# Design review of an antibody Fv against a Gimesia Nif11 domain-containing protein

Target, the Nif11 domain-containing protein from Gimesia (possibly a single domain of it): MTEKSPDDYREPLSSEAIAALSEEVAELVESCRGIFDQDELAGVDHYLNHNEPEMAFEGLLIDLINANRVPDSFDSDQWKRIAQTAGLPAGGVFDEDIWNKFCIWLEEKQ

Starting Fv, numbered sequentially along each chain: VH: EVQLVESGGGLVQPGGSLRLSCAASGFKFSYAAIHWVRQAPGKGLEWVAGIEIRFGDTYYADSVKGRFTISADTSKNTAYLQMNSLRAEDTAVYYCARILIGSSLFFFYWGQGTLVTVSS VL: DIQMTQSPSSLSASVGDRVTITCRASQDISERLAWYQQKPGKAPKLLISWASSLQSGVPSRFSGSGSGTDFTLTISSLQPEDFATYYCQQGYGTPLTFGQGTKVEIK

This is the structural model for those sequences.
């Protein structure tokens, strides 16, 4: 049994997993169009349209947390599951601390 | 652990050129948005230029457009500001700063700055 | 271009005072407003994003409010380490613009 190296990195998602994640993230982005306008979501849409749903999701989450906004139909269990599929517990590409921030932010919503 | 370290400042005559460097560590550089913000002695902050590294989009303030070029080298984790046709009003401390990708353009991380003096 | 107007340009205050700084945008910027603190010889530090969202590690005596064109930074009980210059900045669009700054000095 090998112990995790300090330099360990997450495994890339398969093409099928990327496609599935893209569909889920697209639904979440649509749920946020009532609380962010088109210009506010442009970066997220850009990543999604370039088949980078992990980065699209991380960008969306950064916006939610920093703006302190929640879509009407927010399902925290769904968002947590998608964050895990996107690999955020191992650290985001935009914000290494995104998972901790998200968990704290969710706790504040209860 | 995010670090941005500026270098390349100095004394230069009007009409001259300098290239500033912003060495980055502690984050995924190729996915970053890096900007330059300057501050003339005793004055406020002025945004200069920005780059979204992954897609290569660049942005410039009108006061520097055509004279300054922002770029990035992902093999060196370094952003650059090439400054040409320098004027006395370009004298400032130049900060490298990082925006987290998202809807709003806020500077979450800053370097300590490098001084550029444009004087005869 | 979006002009950001801060007031006052400077103020003198004592430890324990409540300090209020205002920032006005020349057009509606929604909540896309940041506040920075800068001490002499140092880089600016982000205090507040999205008009009111306090950054990690920033003391709770700092708060921000506003939307649209009018924004306020409040320090509820000024501490010795709070003597600095404060800047607002609109994150609505390029060119990104800052207020002229408010210097908070010890009385």
């Amino acid at each position: 049994m090998t112990e995790k190296s300090p330099d360990d990195y997450r495994e890339p998602l398969s093409s099928e997993a990327i496609a599935a994640l893209s569909e889920e993230v697209a639904e979440l982005v649509e749920s946020c169009r009532g609380i962010f306008d088109q210009d506010e979501l442009a970066g997220v849409d850009h990543y999604l349209n370039h088949n980078e749903p992990e980065m699209a999701f991380e960008g969306l989450l950064i916006d939610l947390i920093n703006a302190n906004r929640v879509p009407d139909s927010f399902d925290s269990d769904q968002w947590k599951r998608i964050a895990q599929t996107a690999g955020l517990p191992a650290g985001g590409v935009f914000d290494e601390d995104i998972w901790n921030k998200f968990c704290i932010w969710l706790e504040e919503k209860q | 652990e995010v670090q941005l370290v500026e270098s390349g400042g100095g004394l230069v005559q009007p009409g001259g050129s300098l290239r500033l460097s912003c060495a980055a560590s502690g984050f995924k550089f190729s996915y970053a948005a890096i900007h330059w913000v300057r501050q003339a002695p005793g004055k406020g902050l002025e945004w200069v230029a920005g780059i979204e590294i992954r897609f290569g989009d660049t942005y410039y303030a009108d006061s520097v457009k055509g004279r300054f070029t922002i770029s990035a080298d992902t093999s060196k984790n370094t952003a650059y500001l090439q400054m040409n046709s320098l004027r006395a009003e370009d004298t400032a401390v130049y900060y490298c700063a990082r925006i987290l990708i998202g809807s709003s353009l806020f500077f979450f991380y800053w370097g300590q700055g490098t001084l550029v003096t444009v004087s005869s | 271009d979006i002009q950001m107007t801060q007031s006052p340009s400077s103020l003198s205050a004592s430890v324990g005072d409540r300090v209020t700084i205002t920032c006005r945008a020349s057009q509606d910027i929604s909540e896309r407003l940041a506040w920075y603190q800068q001490k002499p010889g140092k880089a600016p530090k982000l205090l507040i994003s999205w008009a009111s969202s306090l950054q990690s590690g920033v003391p709770s005596r700092f708060s921000g409010s506003g939307s649209g064109t009018d924004f306020t930074l409040t320090i509820s009980s000024l501490q010795p380490e709070d003597f600095a210059t404060y800047y607002c900045q609109q994150g609505y669009g390029t060119p990104l613009t800052f207020g002229q700054g408010t210097k908070v000095e010890i009385k």

Every structure and binding effect described here was computationally predicted, and none was measured.

## Heavy Y31R / light S49D

The first variant combined heavy Y31R in CDR-H1 with light S49D in the framework, and the modelled interaction became much weaker. In the starting design, heavy Y31 had rested against a hydrophobic patch formed by target M55, V93 and F94, while light S49 had only grazed target N66.

The variant could not be placed reliably on the target, so its contacts were unknown. Replacing an aromatic ring with a charged group on that patch was a plausible cost, although the light-chain aspartate may also have contributed. The starting design remained the baseline.

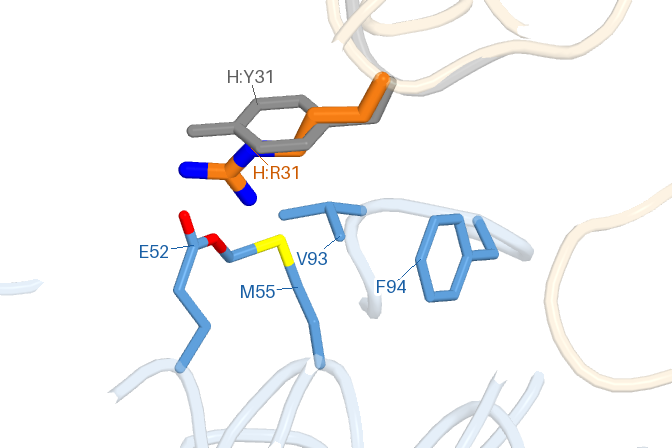
Heavy Y31R is laid onto the starting pose near target E52, M55, V93 and F94, with the old side chain in gray, the new one in orange and target residues in blue. Dashes in these pictures mark polar contacts in a single prediction; some don't hold up in repeat predictions, and the text doesn't count them.

## Heavy R54Y

Heavy R54Y, in CDR-H2, strengthened the modelled interaction. The arginine had formed a salt bridge with target E52. Tyrosine kept that partner through a hydrogen bond and also packed against target M1, E52 and M55. Elsewhere, heavy K28 reached target D8 and heavy F55 reached target H50, while light R32 lost its salt bridge to target D37.

A ring with a polar tip seemed to suit this mixed acidic and nonpolar surface better than a positive charge did. The variant became the baseline.

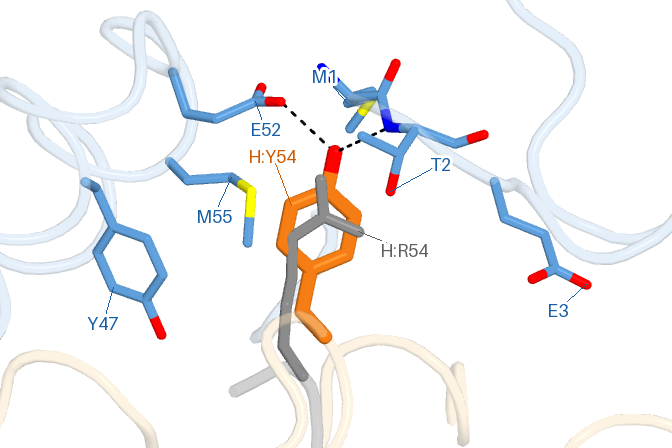
Heavy R54Y is shown with target M1, T2, E3, Y47, E52 and M55.

## Heavy Y31R

With heavy Y31R as the only change, the modelled interaction was weaker than in the new baseline. The tyrosine had lain against target D8, M55, V93 and F94. Arginine formed a salt bridge to target D8 and still touched M55 and V93, but no longer met F94. Heavy K28 also came away from target D8, and heavy Y54 from target M1.

The new charge pair apparently did not repay the lost packing, and the change was dropped.

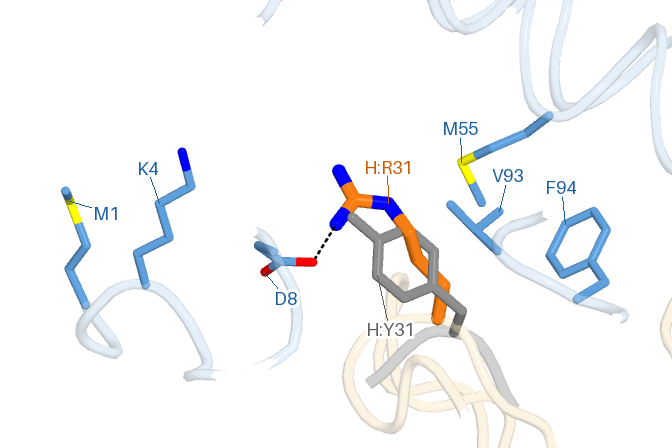
Heavy Y31R is shown with target M1, K4, D8, M55, V93 and F94.

## Heavy Y31I / light R32Y

Pairing heavy Y31I with light R32Y in CDR-L1 made the modelled interaction far weaker. These changes removed the ring that covered the target's M55, V93 and F94 patch, along with the arginine that leaned on target E40.

No dependable pose emerged to show what the replacements did. Isoleucine is hydrophobic but lacks tyrosine's reach and flat face, which may have mattered, though its effect could not be separated from that of the light-chain change. Neither was kept.

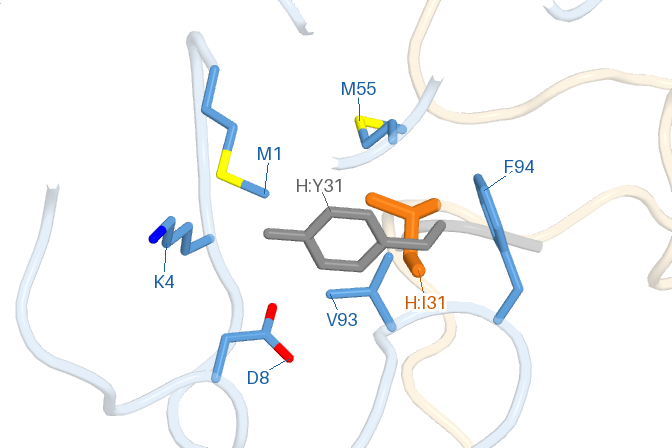
Heavy Y31I is overlaid on the baseline pose beside target M1, K4, D8, M55, V93 and F94.

## Heavy I101W/L105Y

The CDR-H3 changes heavy I101W/L105Y gave a stronger modelled interaction. Heavy I101 had touched target Y47 and F94. Tryptophan retained those contacts, extended to target G43, V44, G59, I62 and D63, and made hydrogen bonds to target D63 and the G59 backbone. Heavy position 105 had no persistent target contact as either leucine or tyrosine.

Heavy Y54 gained target Y47 and lost M1, heavy K28 left target D8, and the heavy S103 backbone gave up its hydrogen bond to target D63.

Glycines in helices can leave room for a large ring, and the indole probably filled such a hollow around target G43 and G59. That made tryptophan the likelier contributor, although this variant did not isolate it. Both changes entered the baseline.

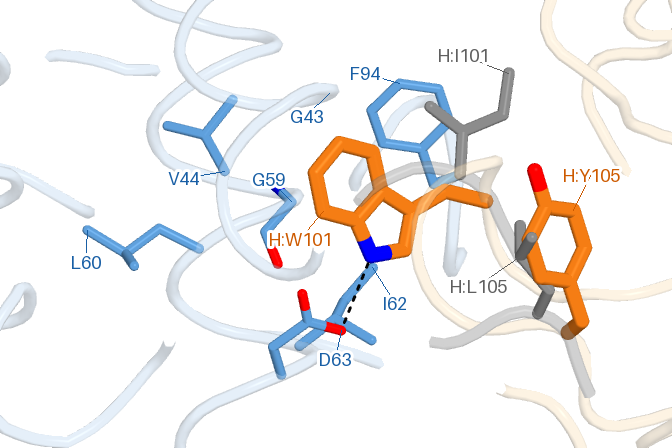
Heavy I101W/L105Y is shown with target G43, V44, G59, L60, I62, D63 and F94.

## Heavy W101S

The modelled interaction weakened sharply with heavy W101S. Of the tryptophan's broad packing and hydrogen bonding, serine preserved only the contact with target F94. Heavy Y54 also lost touch with target Y47.

Heavy Y105 was still present, so the result supported the idea that the baseline depended on a large side chain at heavy position 101. Serine presumably left the hollow mostly empty. Tryptophan was retained.

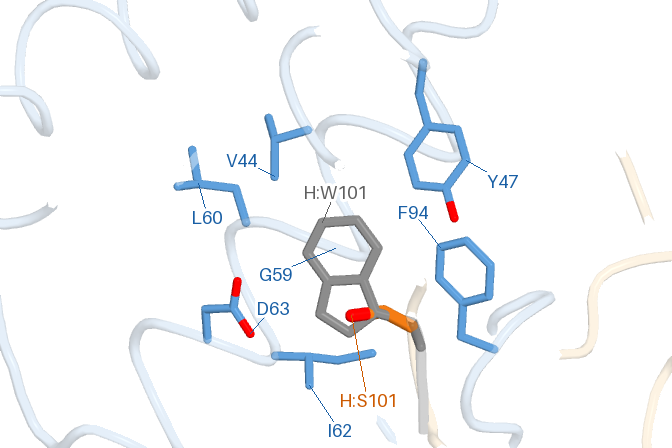
Heavy W101S is shown with target V44, Y47, G59, L60, I62, D63 and F94.

## Heavy L100R

Heavy L100R, at the neighbouring CDR-H3 position, left the modelled interaction much weaker. Leucine had only brushed target I62, N66, F94 and D95. Arginine packed against target F94 and D95 and formed a salt bridge with the latter, but brought its positive charge close to target K101.

Heavy W101 stopped packing against target D63, while target E40 lost its contact with light W50 and its backbone hydrogen bond with heavy S103. Repulsion, crowding or both may have outweighed the salt bridge. The baseline kept leucine.

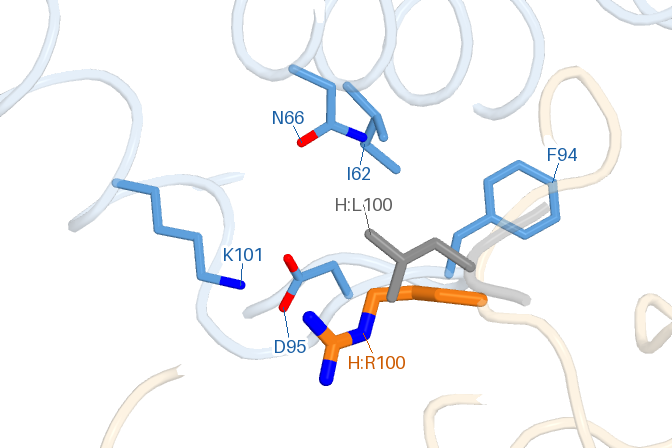
Heavy L100R is shown with target I62, N66, F94, D95 and K101.

## Heavy K28I/L100W

Heavy K28I/L100W, spanning CDR-H1 and CDR-H3, greatly weakened the modelled interaction. Isoleucine touched target V93 as lysine had. Tryptophan packed against target I62 and D95, where leucine had made only glancing contact, and heavy S103 lost its hydrogen bond to the target E40 backbone.

These contacts did not explain so large a drop. Together with the arginine result, it suggested limited room at heavy position 100, though heavy K28I could not be excluded as a cause. Both changes were discarded.

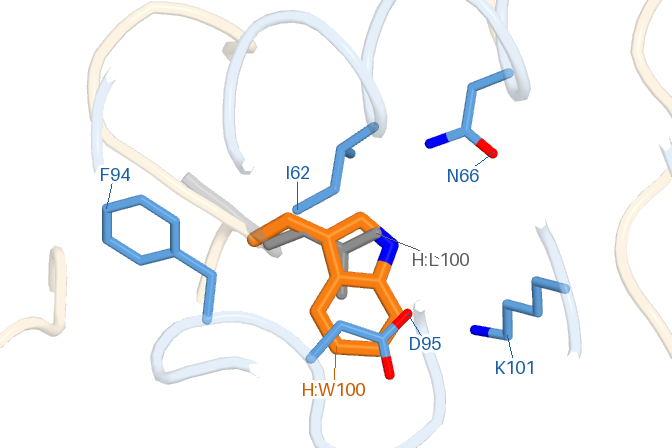
Heavy L100W is shown with target I62, N66, F94, D95 and K101.

## Heavy S104N

After heavy S104N in CDR-H3, the modelled interaction was about as strong as before. Serine had hydrogen-bonded to target D63, and asparagine did the same, so either small polar side chain appeared able to serve this carboxylate.

The bond from heavy S103 to the target E40 backbone disappeared here too, suggesting that its loss alone had not caused the earlier drops. With no clear gain, serine stayed in the baseline.

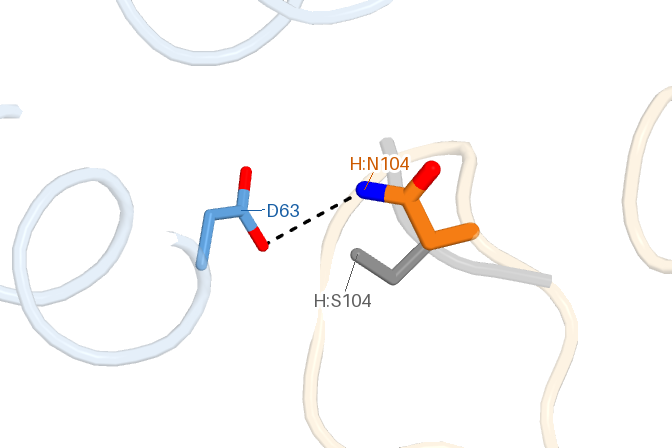
Heavy S104N is shown beside target D63.

## Heavy S104G

Heavy S104G produced a far weaker modelled interaction. Without the serine hydroxyl, the hydrogen bond to target D63 vanished and the position had no lasting target contact. Packing was also lost between heavy W101 and target D63 and between light W50 and target F36, as was the heavy S103 bond to the target E40 backbone.

Since asparagine had been tolerated, the missing hydrogen bond was a likely cause. Glycine may also have loosened the loop. The change was not adopted.

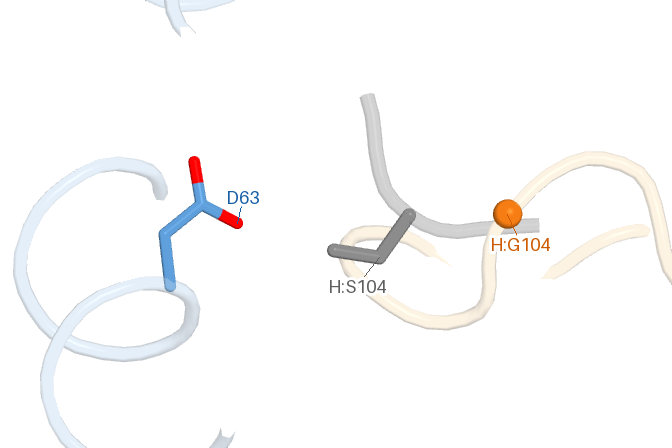
Heavy S104G is shown beside target D63.

## Heavy K28N

Heavy K28N left the modelled interaction essentially unchanged. Asparagine lay against target V93 just as lysine had, and only the heavy S103 bond to the target E40 backbone was lost. The positive charge therefore seemed unnecessary at this CDR-H1 position, but removing it brought no advantage, and the baseline stood.

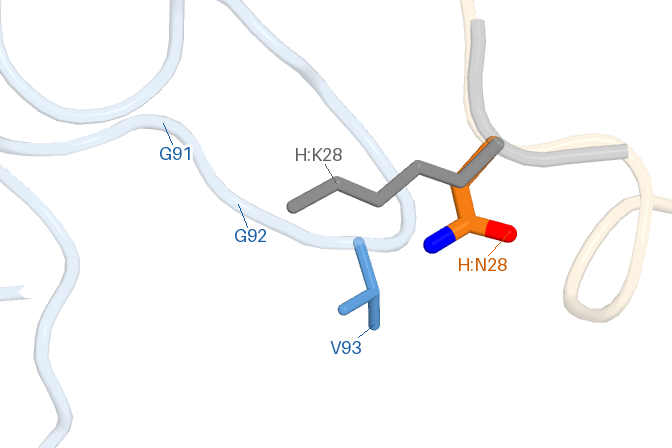
Heavy K28N is shown with target G91, G92 and V93.

## Heavy E52Y / light S49Y

When heavy E52Y in CDR-H2 was combined with the framework change light S49Y, the modelled interaction became much weaker. Heavy E52 had hydrogen-bonded to target Y47, whereas its replacement found no steady partner. Light Y49 packed against target N66, which serine had scarcely reached.

Heavy W101 lost its packing with target D63, light W50 left target F36, and heavy S103 lost its bond to the target E40 backbone. The missing glutamate bond could have been responsible, as could disturbance from either new ring. Neither change went forward.

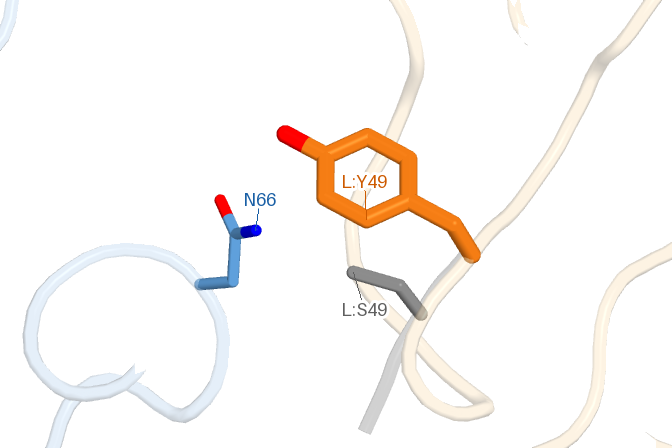
Light S49Y is shown beside target N66.

## Light S53F

In CDR-L2, light S53F weakened the modelled interaction. Serine had made a hydrogen bond to the backbone of target N66. Phenylalanine, which has no hydroxyl, instead lay against target I65 and N66. No other contacts were lost, so the polar bond appeared to be worth more here than added nonpolar surface. Serine was kept.

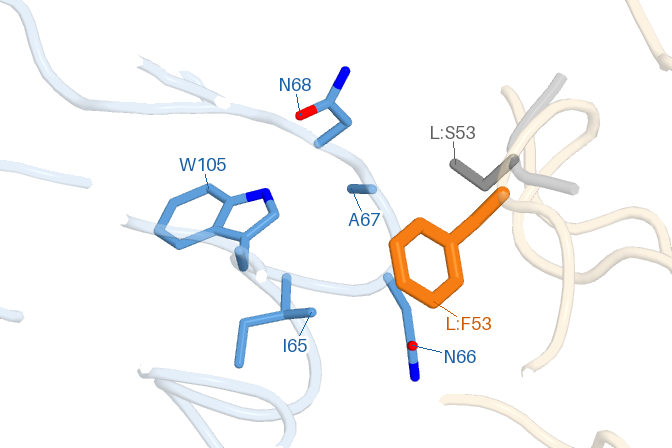
Light S53F is shown with target I65, N66, A67, N68 and W105.

## Heavy K28S/S104G

The variant carrying heavy K28S/S104G had a much weaker modelled interaction. Heavy position 28 lost its contact with target V93, and heavy position 104 lost its hydrogen bond to target D63. The Fv shifted on the target, removing the packing of heavy Y54 against target M55, heavy F55 against target H50 and heavy W101 against target D63.

Heavy S104G had already been very costly alone and could account for the result, leaving the effect of heavy K28S uncertain. The baseline was unchanged.

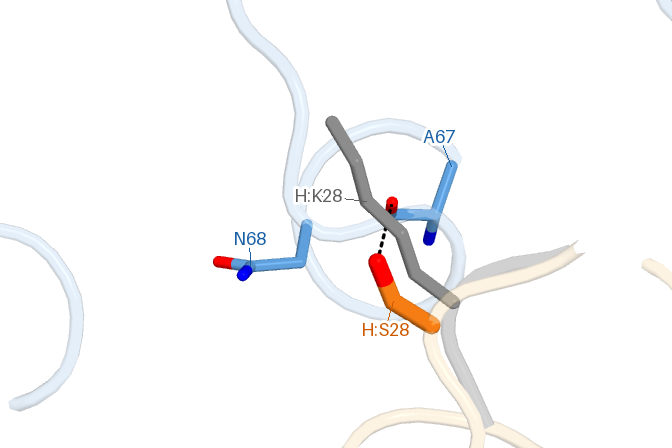
Heavy K28S is shown with target A67 and N68, with the previous binder laid onto the new pose.

## Heavy Y54F / light S30R

Heavy Y54F together with light S30R in CDR-L1 made little difference to the strength of the modelled interaction. Phenylalanine preserved the packing against target Y47, E52 and M55 but lost the hydrogen bond to target E52.

Light S30 had only skimmed target E40 and R69. Arginine packed against and formed salt bridges with target D37 and E40, and hydrogen-bonded to the target I35 backbone, but it also approached the like charge of target R69. The changes may each have been neutral or may have offset one another. Neither was retained.

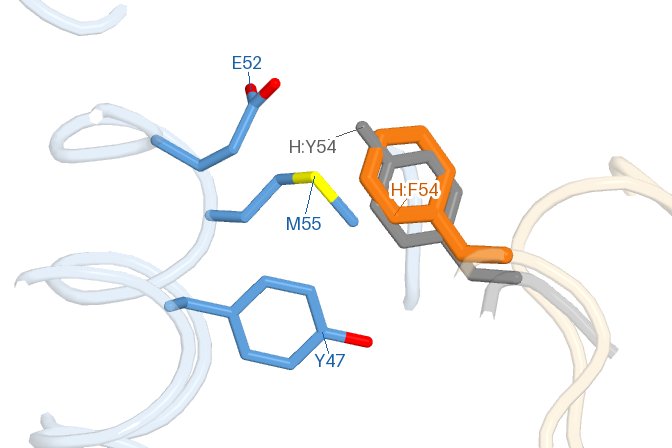
Heavy Y54F is shown with target Y47, E52 and M55.

## Heavy I99E

The modelled interaction grew stronger with heavy I99E in CDR-H3. Neither isoleucine nor glutamate made sustained contact with the target. The hydrogen bonds from heavy W101 to the target G59 backbone and from heavy S103 to the target E40 backbone were both lost.

The contacts therefore did not explain the gain, and an indirect effect on loop shape was only a possibility. This variant became the baseline.

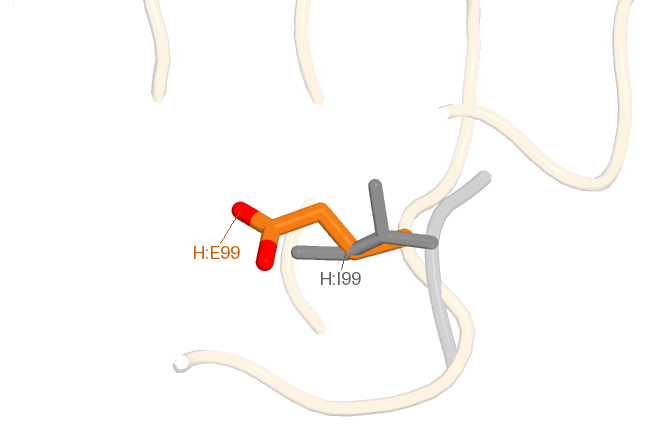
Heavy I99E is shown with no target residue near enough to be drawn.

## Heavy R54Y/I99E/I101W/L105Y

The best design overall carried heavy R54Y/I99E/I101W/L105Y and the original light chain. Its modelled interaction was much stronger than that of the starting Fv, and its interface was predicted with confidence.

Final Fv: VH: EVQLVESGGGLVQPGGSLRLSCAASGFKFSYAAIHWVRQAPGKGLEWVAGIEIYFGDTYYADSVKGRFTISADTSKNTAYLQMNSLRAEDTAVYYCARELWGSSYFFFYWGQGTLVTVSS VL: DIQMTQSPSSLSASVGDRVTITCRASQDISERLAWYQQKPGKAPKLLISWASSLQSGVPSRFSGSGSGTDFTLTISSLQPEDFATYYCQQGYGTPLTFGQGTKVEIK

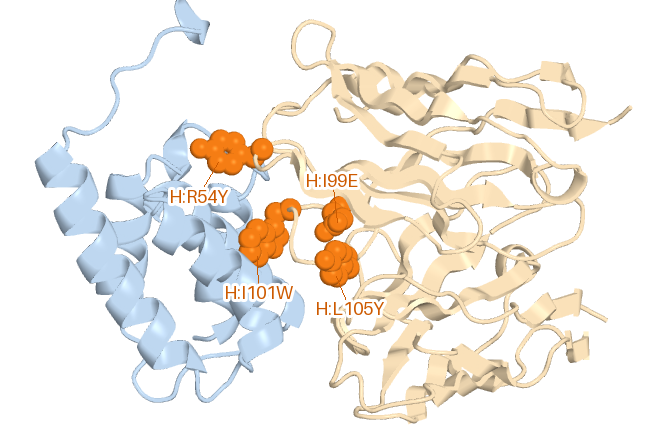
The whole final complex is shown with the target in pale blue, the binder in pale orange and side chains that differ from the start as orange spheres.

## What the predictions favored

The predictions favored aromatic packing from the heavy chain. Heavy W101 supplied a large ring against the helical surface around target G43, Y47, G59 and I62, plus a hydrogen bond to target D63. Heavy Y31 covered target M55, V93 and F94, while heavy Y54 and F55 together spanned target H46, Y47, H50, E52 and M55. Heavy position 54 did better with tyrosine than arginine, though the need for its hydroxyl was unresolved. Away from direct contact, glutamate was preferred to isoleucine at heavy position 99.

Small hydrogen-bonding side chains were favored at light position 53 and heavy position 104. The latter accepted serine or asparagine, although its bond to target D63 was not among the final design's main contacts. Heavy E52, bonded to target Y47, also seemed worth preserving. Other final contacts came from residues that were never varied, including light W50 against the surface around target F36, E40 and N66, light E31 paired with target R69, and heavy R98 bonded to the target F94 backbone.

The predictions argued against serine at heavy position 101, glycine at heavy 104, arginine at heavy 31 or 100, phenylalanine at light 53 and probably extra bulk at heavy 100. Although the site was rich in acidic residues, no variant that added an arginine salt bridge strengthened the modelled interaction. Well-fitted rings, with the small polar side chains around them preserved, fared better.